# Antibody recognition of an acyl carrier protein around its Asp-Ser-Leu motif

The most distinctive residue of this site was the serine of an Asp-Ser-Leu motif, the point where acyl carrier proteins carry their phosphopantetheine arm. The target was the acyl carrier protein of *Falseniella ignava*, and acidic residues surrounded that serine. The binder was an antibody Fv. All structures and binding effects described here were computed, not measured.

Target sequence: MNENSETYTVVRDMIVERFGVEEEKVAPSMTFDDLGADSLDVVELVMDIEDRFDIQFDDDRIGELNNIADAIDYIEELKGA

Starting antibody, heavy (H:) and light (L:) variable domains: VH: QVQLVQSGAEVKKPGSSVKVSCKASGGSFKNSAVSWVRQAPGQGLEWMGWIIPIKGETNYAQKFQGRVIITADESSNTAYMELNSLKSEDTAVYYCAKSAPWDFPGISRPSPIVFLIWGQGTMVTVSS VL: DIVLTQTPLSLPVSLGDQASISCRSSQSLLDSDGDNVLHWYLQKPGQSPKLLIYKASRRFSGVPDRFSGSGSGTDFTLKISRVEAEDLGVYFCSQSLEDSPITFGAGTKLELK

Modelled complex:
Amino acid sequence: MNENSETYTVVRDMIVERFGVEEEKVAPSMTFDDLGADSLDVVELVMDIEDRFDIQFDDDRIGELNNIADAIDYIEELKGA
Amino acid sequence: QVQLVQSGAEVKKPGSSVKVSCKASGGSFKNSAVSWVRQAPGQGLEWMGWIIPIKGETNYAQKFQGRVIITADESSNTAYMELNSLKSEDTAVYYCAKSAPWDFPGISRPSPIVFLIWGQGTMVTVSS
Amino acid sequence: DIVLTQTPLSLPVSLGDQASISCRSSQSLLDSDGDNVLHWYLQKPGQSPKLLIYKASRRFSGVPDRFSGSGSGTDFTLKISRVEAEDLGVYFCSQSLEDSPITFGAGTKLELK
Repeated sequence: MNENSETYTVVRDMIVERFGVEEEKVAPSMTFDDLGADSLDVVELVMDIEDRFDIQFDDDRIGELNNIADAIDYIEELKGA
Repeated sequence: QVQLVQSGAEVKKPGSSVKVSCKASGGSFKNSAVSWVRQAPGQGLEWMGWIIPIKGETNYAQKFQGRVIITADESSNTAYMELNSLKSEDTAVYYCAKSAPWDFPGISRPSPIVFLIWGQGTMVTVSS
Repeated sequence: DIVLTQTPLSLPVSLGDQASISCRSSQSLLDSDGDNVLHWYLQKPGQSPKLLIYKASRRFSGVPDRFSGSGSGTDFTLKISRVEAEDLGVYFCSQSLEDSPITFGAGTKLELK
């Protein structure tokens, strides 16, 4: 995961907007629990990501994502397909 | 893009039962709660109960306890609501609705039940 | 059961108006995590309800930013900054506080003057 990537930057900005966290506190190692997210918040973030990147997450793979870095890697995987 | 597709309209006599189906397409229920909500003609929304299919756990509104049975068939991605001992007051549109999944990794907080996706509704008419 | 009282029950508007709808709860809707578990749905004529706002102030995906929710505890408001024709219909608030039956307000009909 490259934290200087366009994908990371876009997702970080989404997280800042949705959760109201400070931009500089968002890091690839953060979990959804660190963000104070519940499952509804994650569903909403996933839907925003799917729309922004024109991709579709597999529900089972979402359950395997532990932190922001995992999400970025999965997004890059789907973009390459 | 999960869609919930419900079974067709029904006309029933008082004292009979109805069973409405709700099939998820383009995805599955997974760990979601599936709720049933009804709306009598010209009236508001009334929650009847929910099921969490993977747990088999149900919760019914007091008003319907003993008359409603909510079930799910995980293999067919279909939930069912059966309402027994029908009365004319049960004439309504019956909706199924899906909430968010409960188990994501890194999340210790289950979400509240919020109706994210609704079926198209099933009109059930109870008349002599 | 938790009672939700919506006001007004009917809200006549002209297109382009601001609209404001109130939902008052018989008890606090703050859950143990500090979230207000109050949600807003729109039911357009002939359609199923659709989620607009969850947890008092969070817009559901795809909902225009002219919709905003606010409030805490027992008093909640839904605002529409510029009403469009597609916004007409009945607005319901709903609560899903832990360990309580889910309930709805009676609805507010947003309609043209």

Numbering ran sequentially along each chain, and the motif serine was target Ser39. Each design was compared with the current lead, and its substitutions were kept only if it was predicted to surpass that lead.

## CDR-H3 over target Asp33, Asp38 and Leu40

The H:p.Pro105Leu/H:p.Arg109Lys variant was predicted to bind about as strongly as the starting antibody, which stayed the current lead. H:Pro105 had rested on target Gly63; leucine reached Phe32, Val42, Ile62 and Leu65. H:Lys109 lost arginine's hydrogen bond to the Gly36 backbone but lay against Asp38. The gains and losses may have offset each other.

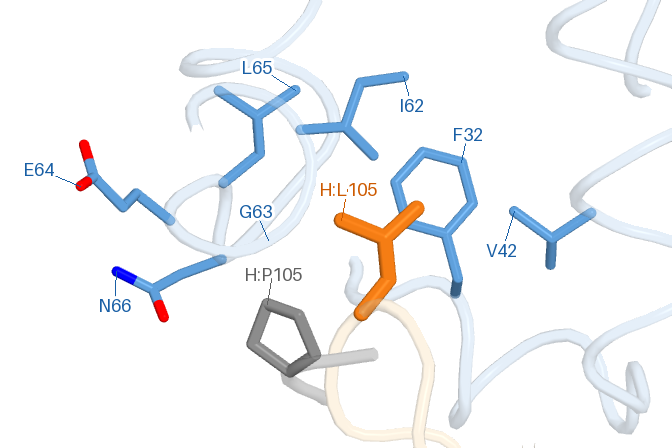
H:p.Pro105Leu near target Phe32, Val42, Ile62 and Leu65, with the old side chain in gray, the new one in orange and target residues in blue. In every panel, a dashed line is a polar contact in that particular model; only those that persist from model to model count as bonds in the text.

It seems that H:p.Ala100Leu/H:p.Ile107Ser, when placed in the current lead, was unfavorable to predicted binding. H:Ala100 had touched target Leu40, and H:Ile107 had covered Phe32, Asp38 and Val42. Neither replacement was placed reliably. Small, polar serine probably suited the greasy part of that surface poorly, though the two changes were not separated.

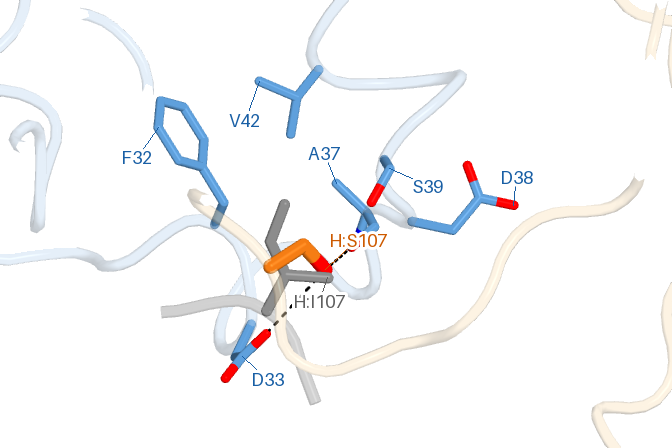
H:p.Ile107Ser near target Phe32, Asp33, Asp38 and Val42.

When H:p.Ser108His/H:p.Leu116Val was modeled, the complex with the target was destabilized relative to the current lead. H:Ser108 had hydrogen-bonded to target Asp33 through both backbone and side chain, while H:Leu116 had lain against Leu40. The new contacts were uncertain; histidine's greater bulk may have been hard to fit beside Asp33.

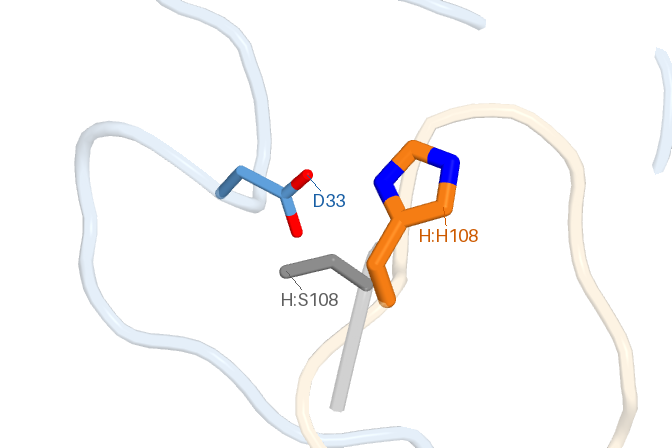
H:p.Ser108His near target Asp33.

With H:p.Gly106Lys/H:p.Arg109Tyr/H:p.Val114Tyr/H:p.Leu116Val, the binder was predicted to hold the target less firmly than the current lead. H:Gly106 had paired backbone to backbone with target Asp33, H:Arg109 had bonded to the Gly36 backbone, and H:Val114 and H:Leu116 had both met Leu40. A side chain at position 106 may have disturbed the close backbone pairing, but no single change could be blamed.

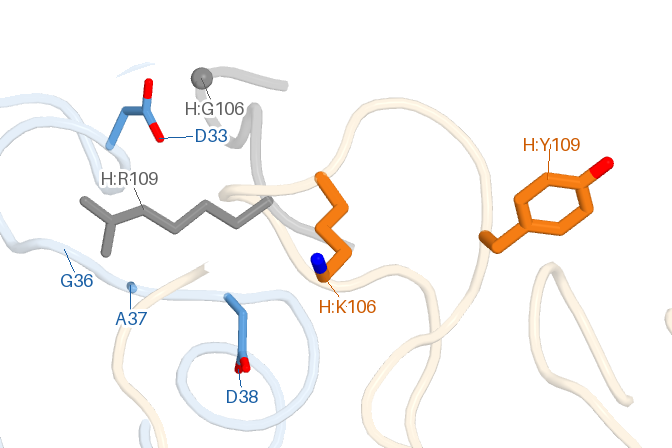
H:p.Arg109Tyr and H:p.Gly106Lys near target Asp33, Gly36, Ala37 and Asp38, laid onto the earlier design's pose.

## L:Tyr54 and CDR-L2 beside target Arg18 and Glu44

The H:p.Leu116Lys/L:p.Tyr54Arg variant was predicted to bind less strongly than the current lead. L:Tyr54 had hydrogen-bonded to target Arg18 and Asp41 and rested on Leu40 and Glu44. Arginine lacked the aromatic ring and brought positive charge toward Arg18, a plausible reason for the loss. H:Lys116 also replaced a nonpolar partner of Leu40.

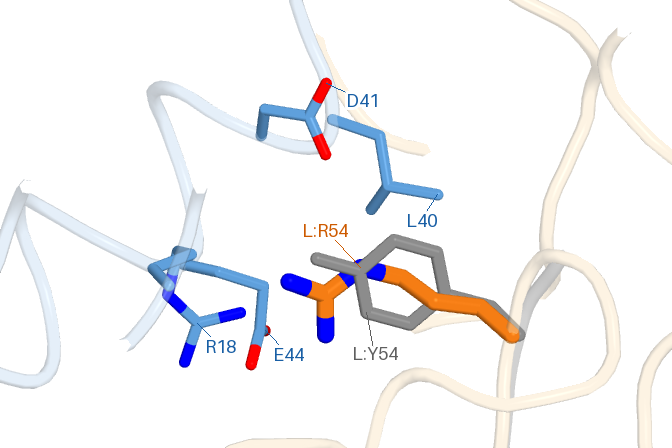
L:p.Tyr54Arg near target Arg18, Leu40, Asp41 and Glu44, laid onto the earlier design's pose.

It seems that H:p.Gly106Thr/L:p.Tyr54Met/L:p.Arg58Tyr/L:p.Phe60Lys, when placed in the current lead, was unfavorable to predicted binding. The lead's L:Arg58 had formed a salt bridge with target Asp41, and L:Phe60 had covered Glu44 and Met47. Methionine could not replace tyrosine's polar contacts, and uncharged tyrosine could not replace the salt bridge. Either may have contributed.

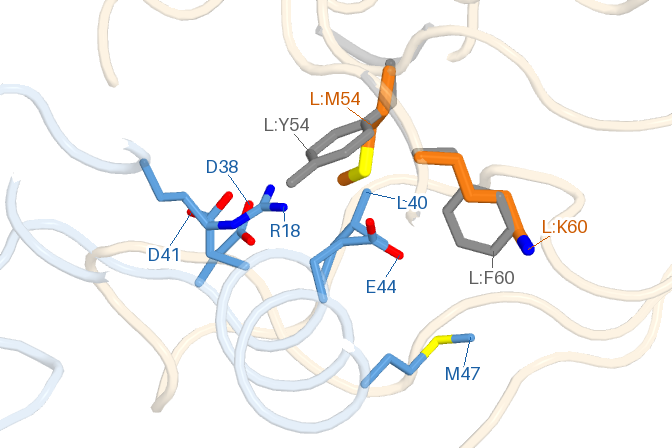
L:p.Tyr54Met and L:p.Phe60Lys near target Arg18, Leu40, Asp41, Glu44 and Met47, laid onto the earlier design's pose.

When H:p.Lys30Thr/H:p.Ile107Glu/H:p.Ser108Asp/L:p.Ser61Val was modeled, the complex was destabilized relative to the current lead. H:Lys30 had paired with target Asp59 and Asp60, and L:Ser61 had used its backbone to bond with Glu44 while touching Met47. The new acids faced a surface containing Asp33 and Asp38, so charge repulsion was a likely contributor.

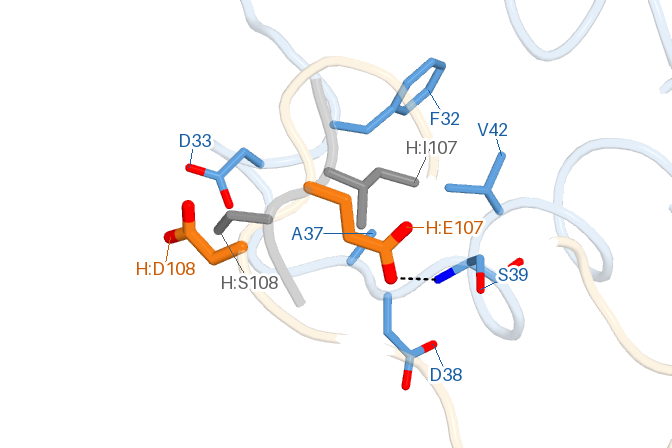
H:p.Ile107Glu and H:p.Ser108Asp near target Phe32, Asp33, Asp38 and Val42.

With H:p.Ser111Asp/H:p.Pro112Phe/H:p.Leu116Glu/L:p.Tyr54Arg, the binder was predicted to hold the target less firmly than the current lead. H:Ser111 had touched target Asp38 and hydrogen-bonded to Ser39; H:Pro112 had only grazed Asp38. Aspartate at 111 probably added repulsion, although three other changes accompanied it.

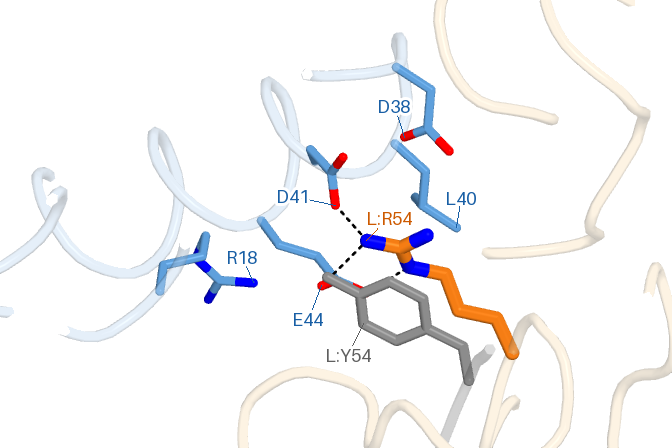
L:p.Tyr54Arg near target Arg18, Asp38, Leu40, Asp41 and Glu44.

## The periphery and the CDR-H3 turn

The H:p.Lys30Asn/L:p.Arg59Gln variant was predicted to bind about as strongly as the current lead. H:Asn30 lost the contacts with target Asp59 and Asp60, while L:Gln59, like the arginine before it, made only slight contact with the target. H:Arg109 gained contact with Asp38, which may have compensated.

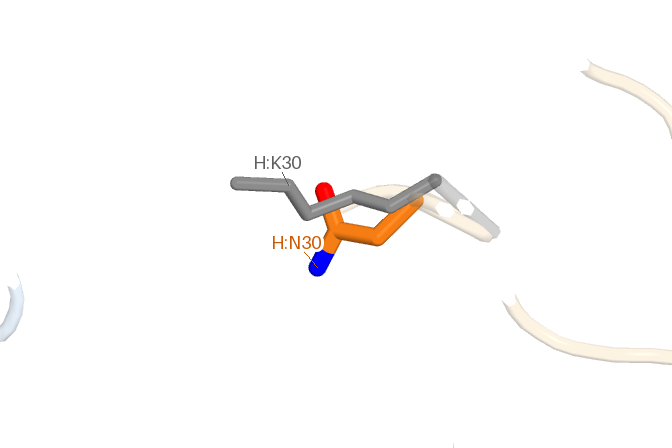
H:p.Lys30Asn with the old binder laid onto the new pose; no target residue is close enough to be drawn.

It seems that H:p.Ser108Asn/H:p.Pro112Ala, when placed in the current lead, was largely inconsequential for predicted binding. H:Ser108 had bonded to target Asp33, but asparagine's position was uncertain, so the contacts did not explain the result. Asparagine is at least small, polar and uncharged, like serine.

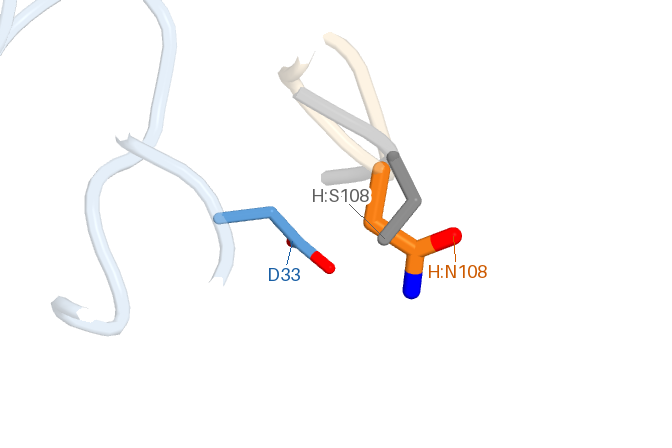
H:p.Ser108Asn near target Asp33.

When H:p.Pro105Leu/H:p.Gly106Ala/H:p.Pro112Met/L:p.Phe60Asn was modeled, the complex was destabilized relative to the current lead. H:Leu105 had been tolerated earlier, so suspicion fell on the other changes. Even alanine's small side chain may have disturbed the backbone pairing of H:Gly106 with target Asp33, and asparagine gave up the nonpolar cover of L:Phe60 over Met47.

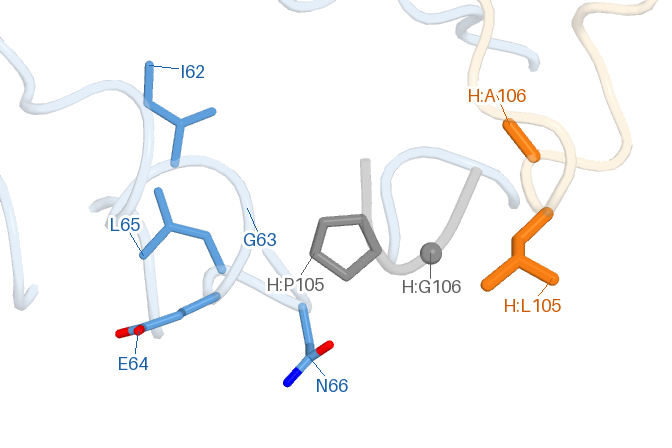
H:p.Pro105Leu and H:p.Gly106Ala near target Ile62, Gly63, Glu64 and Leu65, laid onto the earlier design's pose.

## H:104 against target Val42 and Ile62, with CDR-L2 alongside

With H:p.Phe104Trp/L:p.Phe60Ser, the binder was predicted to hold the target much more firmly, and both substitutions entered the current lead. H:Trp104 kept phenylalanine's contacts with target Ser39, Val42 and Ile62 and added Val43. L:Ser60 exchanged contact with Met47 for a hydrogen bond to Glu44. Nearby, L:Arg59 formed a salt bridge with Glu17, and L:Ser61 bonded to the Asp48 backbone. Smaller, polar serine may have eased these polar contacts, but the two substitutions were not separated.

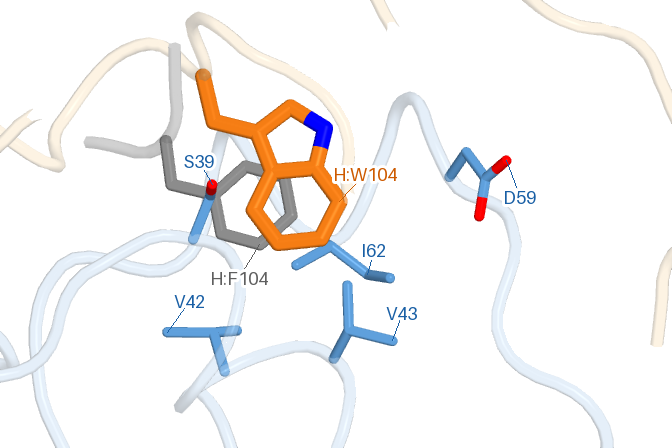
H:p.Phe104Trp near target Ser39, Val42, Val43, Asp59 and Ile62.

The H:p.Ala100Asp/H:p.Trp104Tyr/H:p.Pro105Arg/L:p.Ser61Gly variant was predicted to bind far less strongly than the current lead. H:Tyr104 lost lasting contact with target Val42, Val43 and Ile62. L:Gly61 kept its backbone bond to Glu44 but, without a side chain, lost Met47 and Asp48. Both losses plausibly mattered.

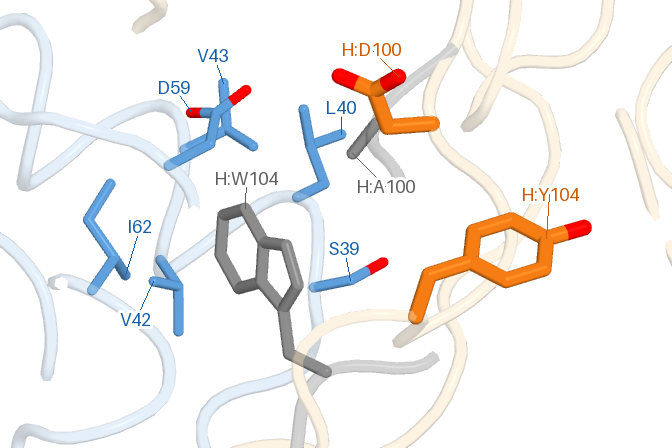
H:p.Trp104Tyr and H:p.Ala100Asp near target Ser39, Leu40, Val42, Val43 and Ile62.

It seems that H:p.Ala100Val/H:p.Pro112Ser/L:p.Tyr54Arg/L:p.Ser61Ala, when placed in the current lead, was strongly unfavorable to predicted binding. L:Ala61 could not supply serine's side-chain hydrogen bonds to target Asp48, and L:Arg54 again removed the tyrosine near Arg18 and Asp41. These polar losses offered a likely, though unseparated, explanation.

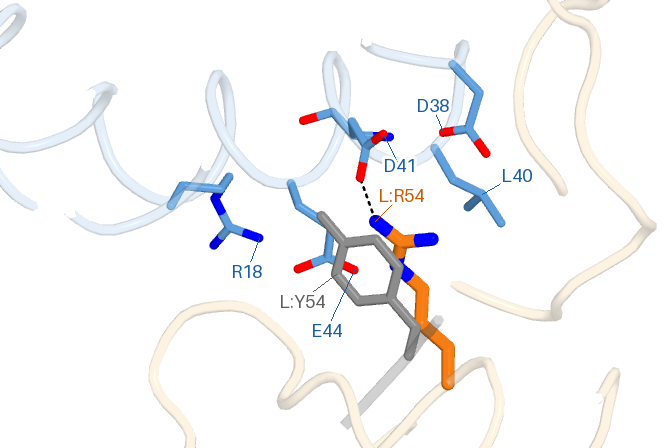
L:p.Tyr54Arg near target Arg18, Asp38, Leu40, Asp41 and Glu44.

When H:p.Asp103Tyr/H:p.Trp104Phe/L:p.Ser60Phe/L:p.Asp99Pro was modeled, the complex was strongly destabilized relative to the current lead. H:Phe104 kept target Val42 and Ile62 but lost Val43. L:Phe60 returned to Met47 and gave up serine's bond to Glu44, while L:Tyr54 lost Arg18 and L:Lys55 lost its salt bridge with Asp41. Bulky phenylalanine at L:60 may have displaced those polar contacts.

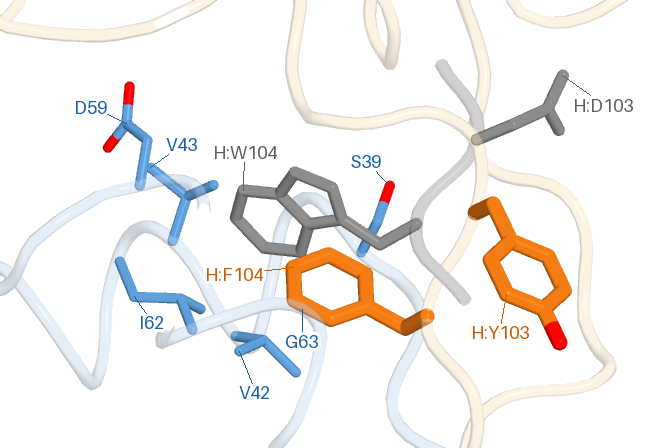
H:p.Trp104Phe and H:p.Asp103Tyr near target Ser39, Val42, Val43, Ile62 and Gly63.

With H:p.Ser111Val/H:p.Pro112Gly/L:p.Tyr54Arg/L:p.Ser60Thr, the binder was predicted to hold the target much less firmly than the current lead. H:Val111 could not make serine's side-chain hydrogen bond to target Ser39, and L:Tyr54 was lost once more. The uncertain new contacts left the shares of blame open.

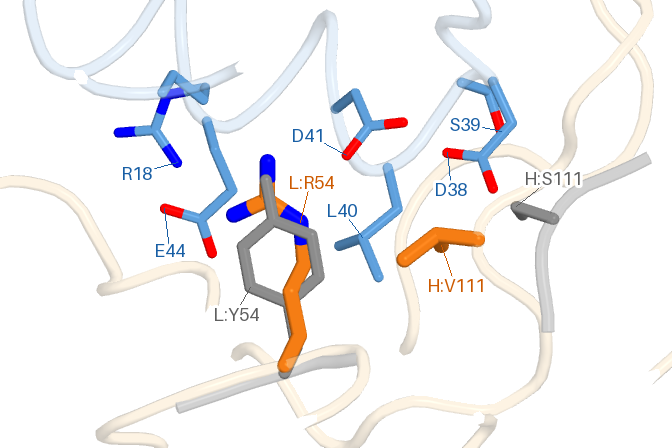
L:p.Tyr54Arg and H:p.Ser111Val near target Arg18, Ser39, Leu40, Asp41 and Glu44, laid onto the earlier design's pose.

The H:p.Lys30Tyr/H:p.Arg109Thr/L:p.Arg58Leu/L:p.Ser61Asn variant was predicted to bind about as strongly as the current lead. Contacts with target Asp59, Asp60 and Gly36 disappeared, as did the L:Arg58 salt bridge with Asp41. L:Asn61, still polar, kept Glu44, Met47 and Asp48 and added a hydrogen bond to Asp51, perhaps offsetting part of the loss.

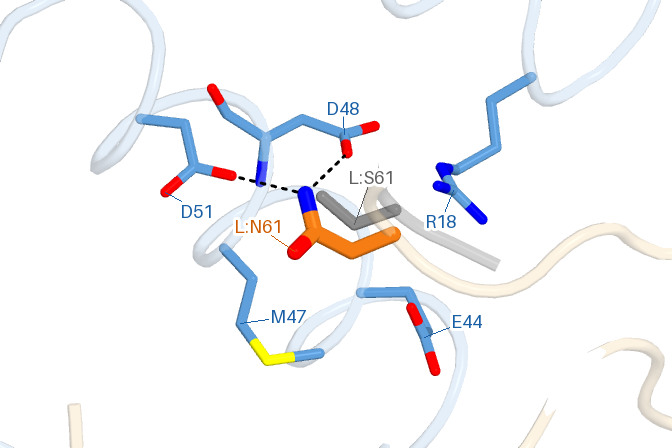
L:p.Ser61Asn near target Arg18, Glu44, Met47, Asp48 and Asp51.

It seems that H:p.Pro101Arg/H:p.Trp104Phe/H:p.Ser111Gln/H:p.Pro112Val, when placed in the current lead, was favorable to predicted binding; all four substitutions were carried forward. H:Arg101 gave up a backbone bond to target Ser39 but formed a salt bridge with Asp59, a natural match of charges. H:Phe104 still covered Val42, Val43 and Ile62. H:Gln111 lay against Ser39 and Leu40, and H:Val112 gained a backbone bond to Asp38. The credit could not be divided.

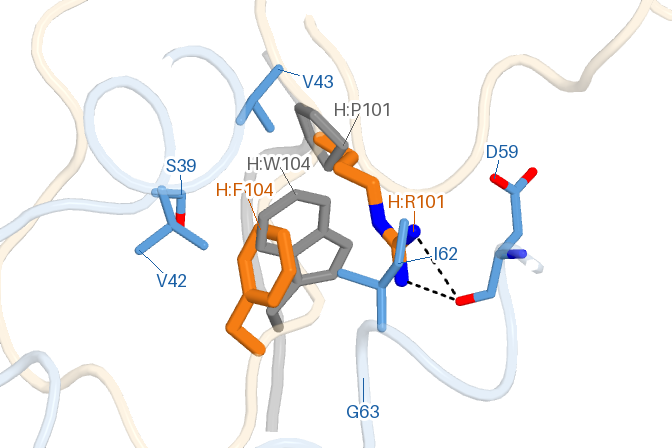
H:p.Trp104Phe and H:p.Pro101Arg near target Ser39, Val42, Val43, Asp59 and Ile62.

This last design was the overall best, predicted to bind far more strongly than the starting antibody. It differed from the start by H:p.Pro101Arg/H:p.Ser111Gln/H:p.Pro112Val/L:p.Phe60Ser.

Final antibody: VH: QVQLVQSGAEVKKPGSSVKVSCKASGGSFKNSAVSWVRQAPGQGLEWMGWIIPIKGETNYAQKFQGRVIITADESSNTAYMELNSLKSEDTAVYYCAKSARWDFPGISRPQVIVFLIWGQGTMVTVSS VL: DIVLTQTPLSLPVSLGDQASISCRSSQSLLDSDGDNVLHWYLQKPGQSPKLLIYKASRRSSGVPDRFSGSGSGTDFTLKISRVEAEDLGVYFCSQSLEDSPITFGAGTKLELK

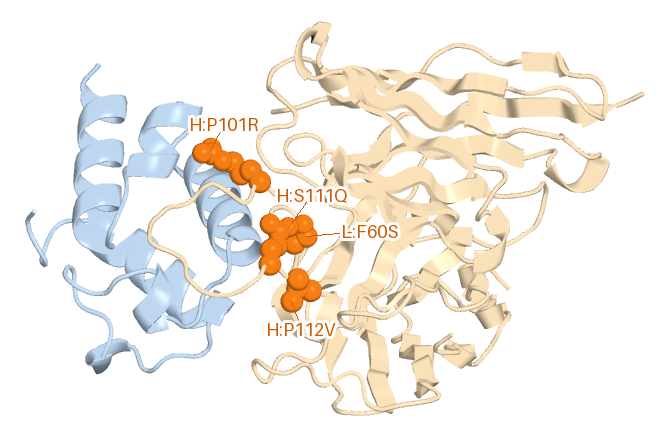
The whole final complex, with the target in pale blue, the binder in pale orange and side chains that differ from the start as orange spheres.

## What this target wants from a binder

The predictions favored a large nonpolar aromatic at H:104 against target Val42, Val43 and Ile62. Both phenylalanine and tryptophan served in leads, whereas tyrosine appeared only in a combination predicted to be much weaker. They also favored nonpolar H:Ile107 and H:Leu116, and glycine at H:106, although replacements there were never tested alone.

Around the acids, small uncharged polar residues suited H:108, and arginine at H:101 was a promising partner for Asp59. L:Tyr54 deserved to be kept: every design that replaced it was predicted to be weaker. In CDR-L2, serine at L:60 accompanied the designs with the strongest predicted binding, and serine or asparagine suited L:61. H:Lys30 and H:Arg109 appeared more replaceable.

The main things to avoid were new acids facing Asp33 and Asp38, and loss of polar side chains near Glu44 and Asp48. Because most substitutions were made together, these remained preferences of the predictions, not proven rules.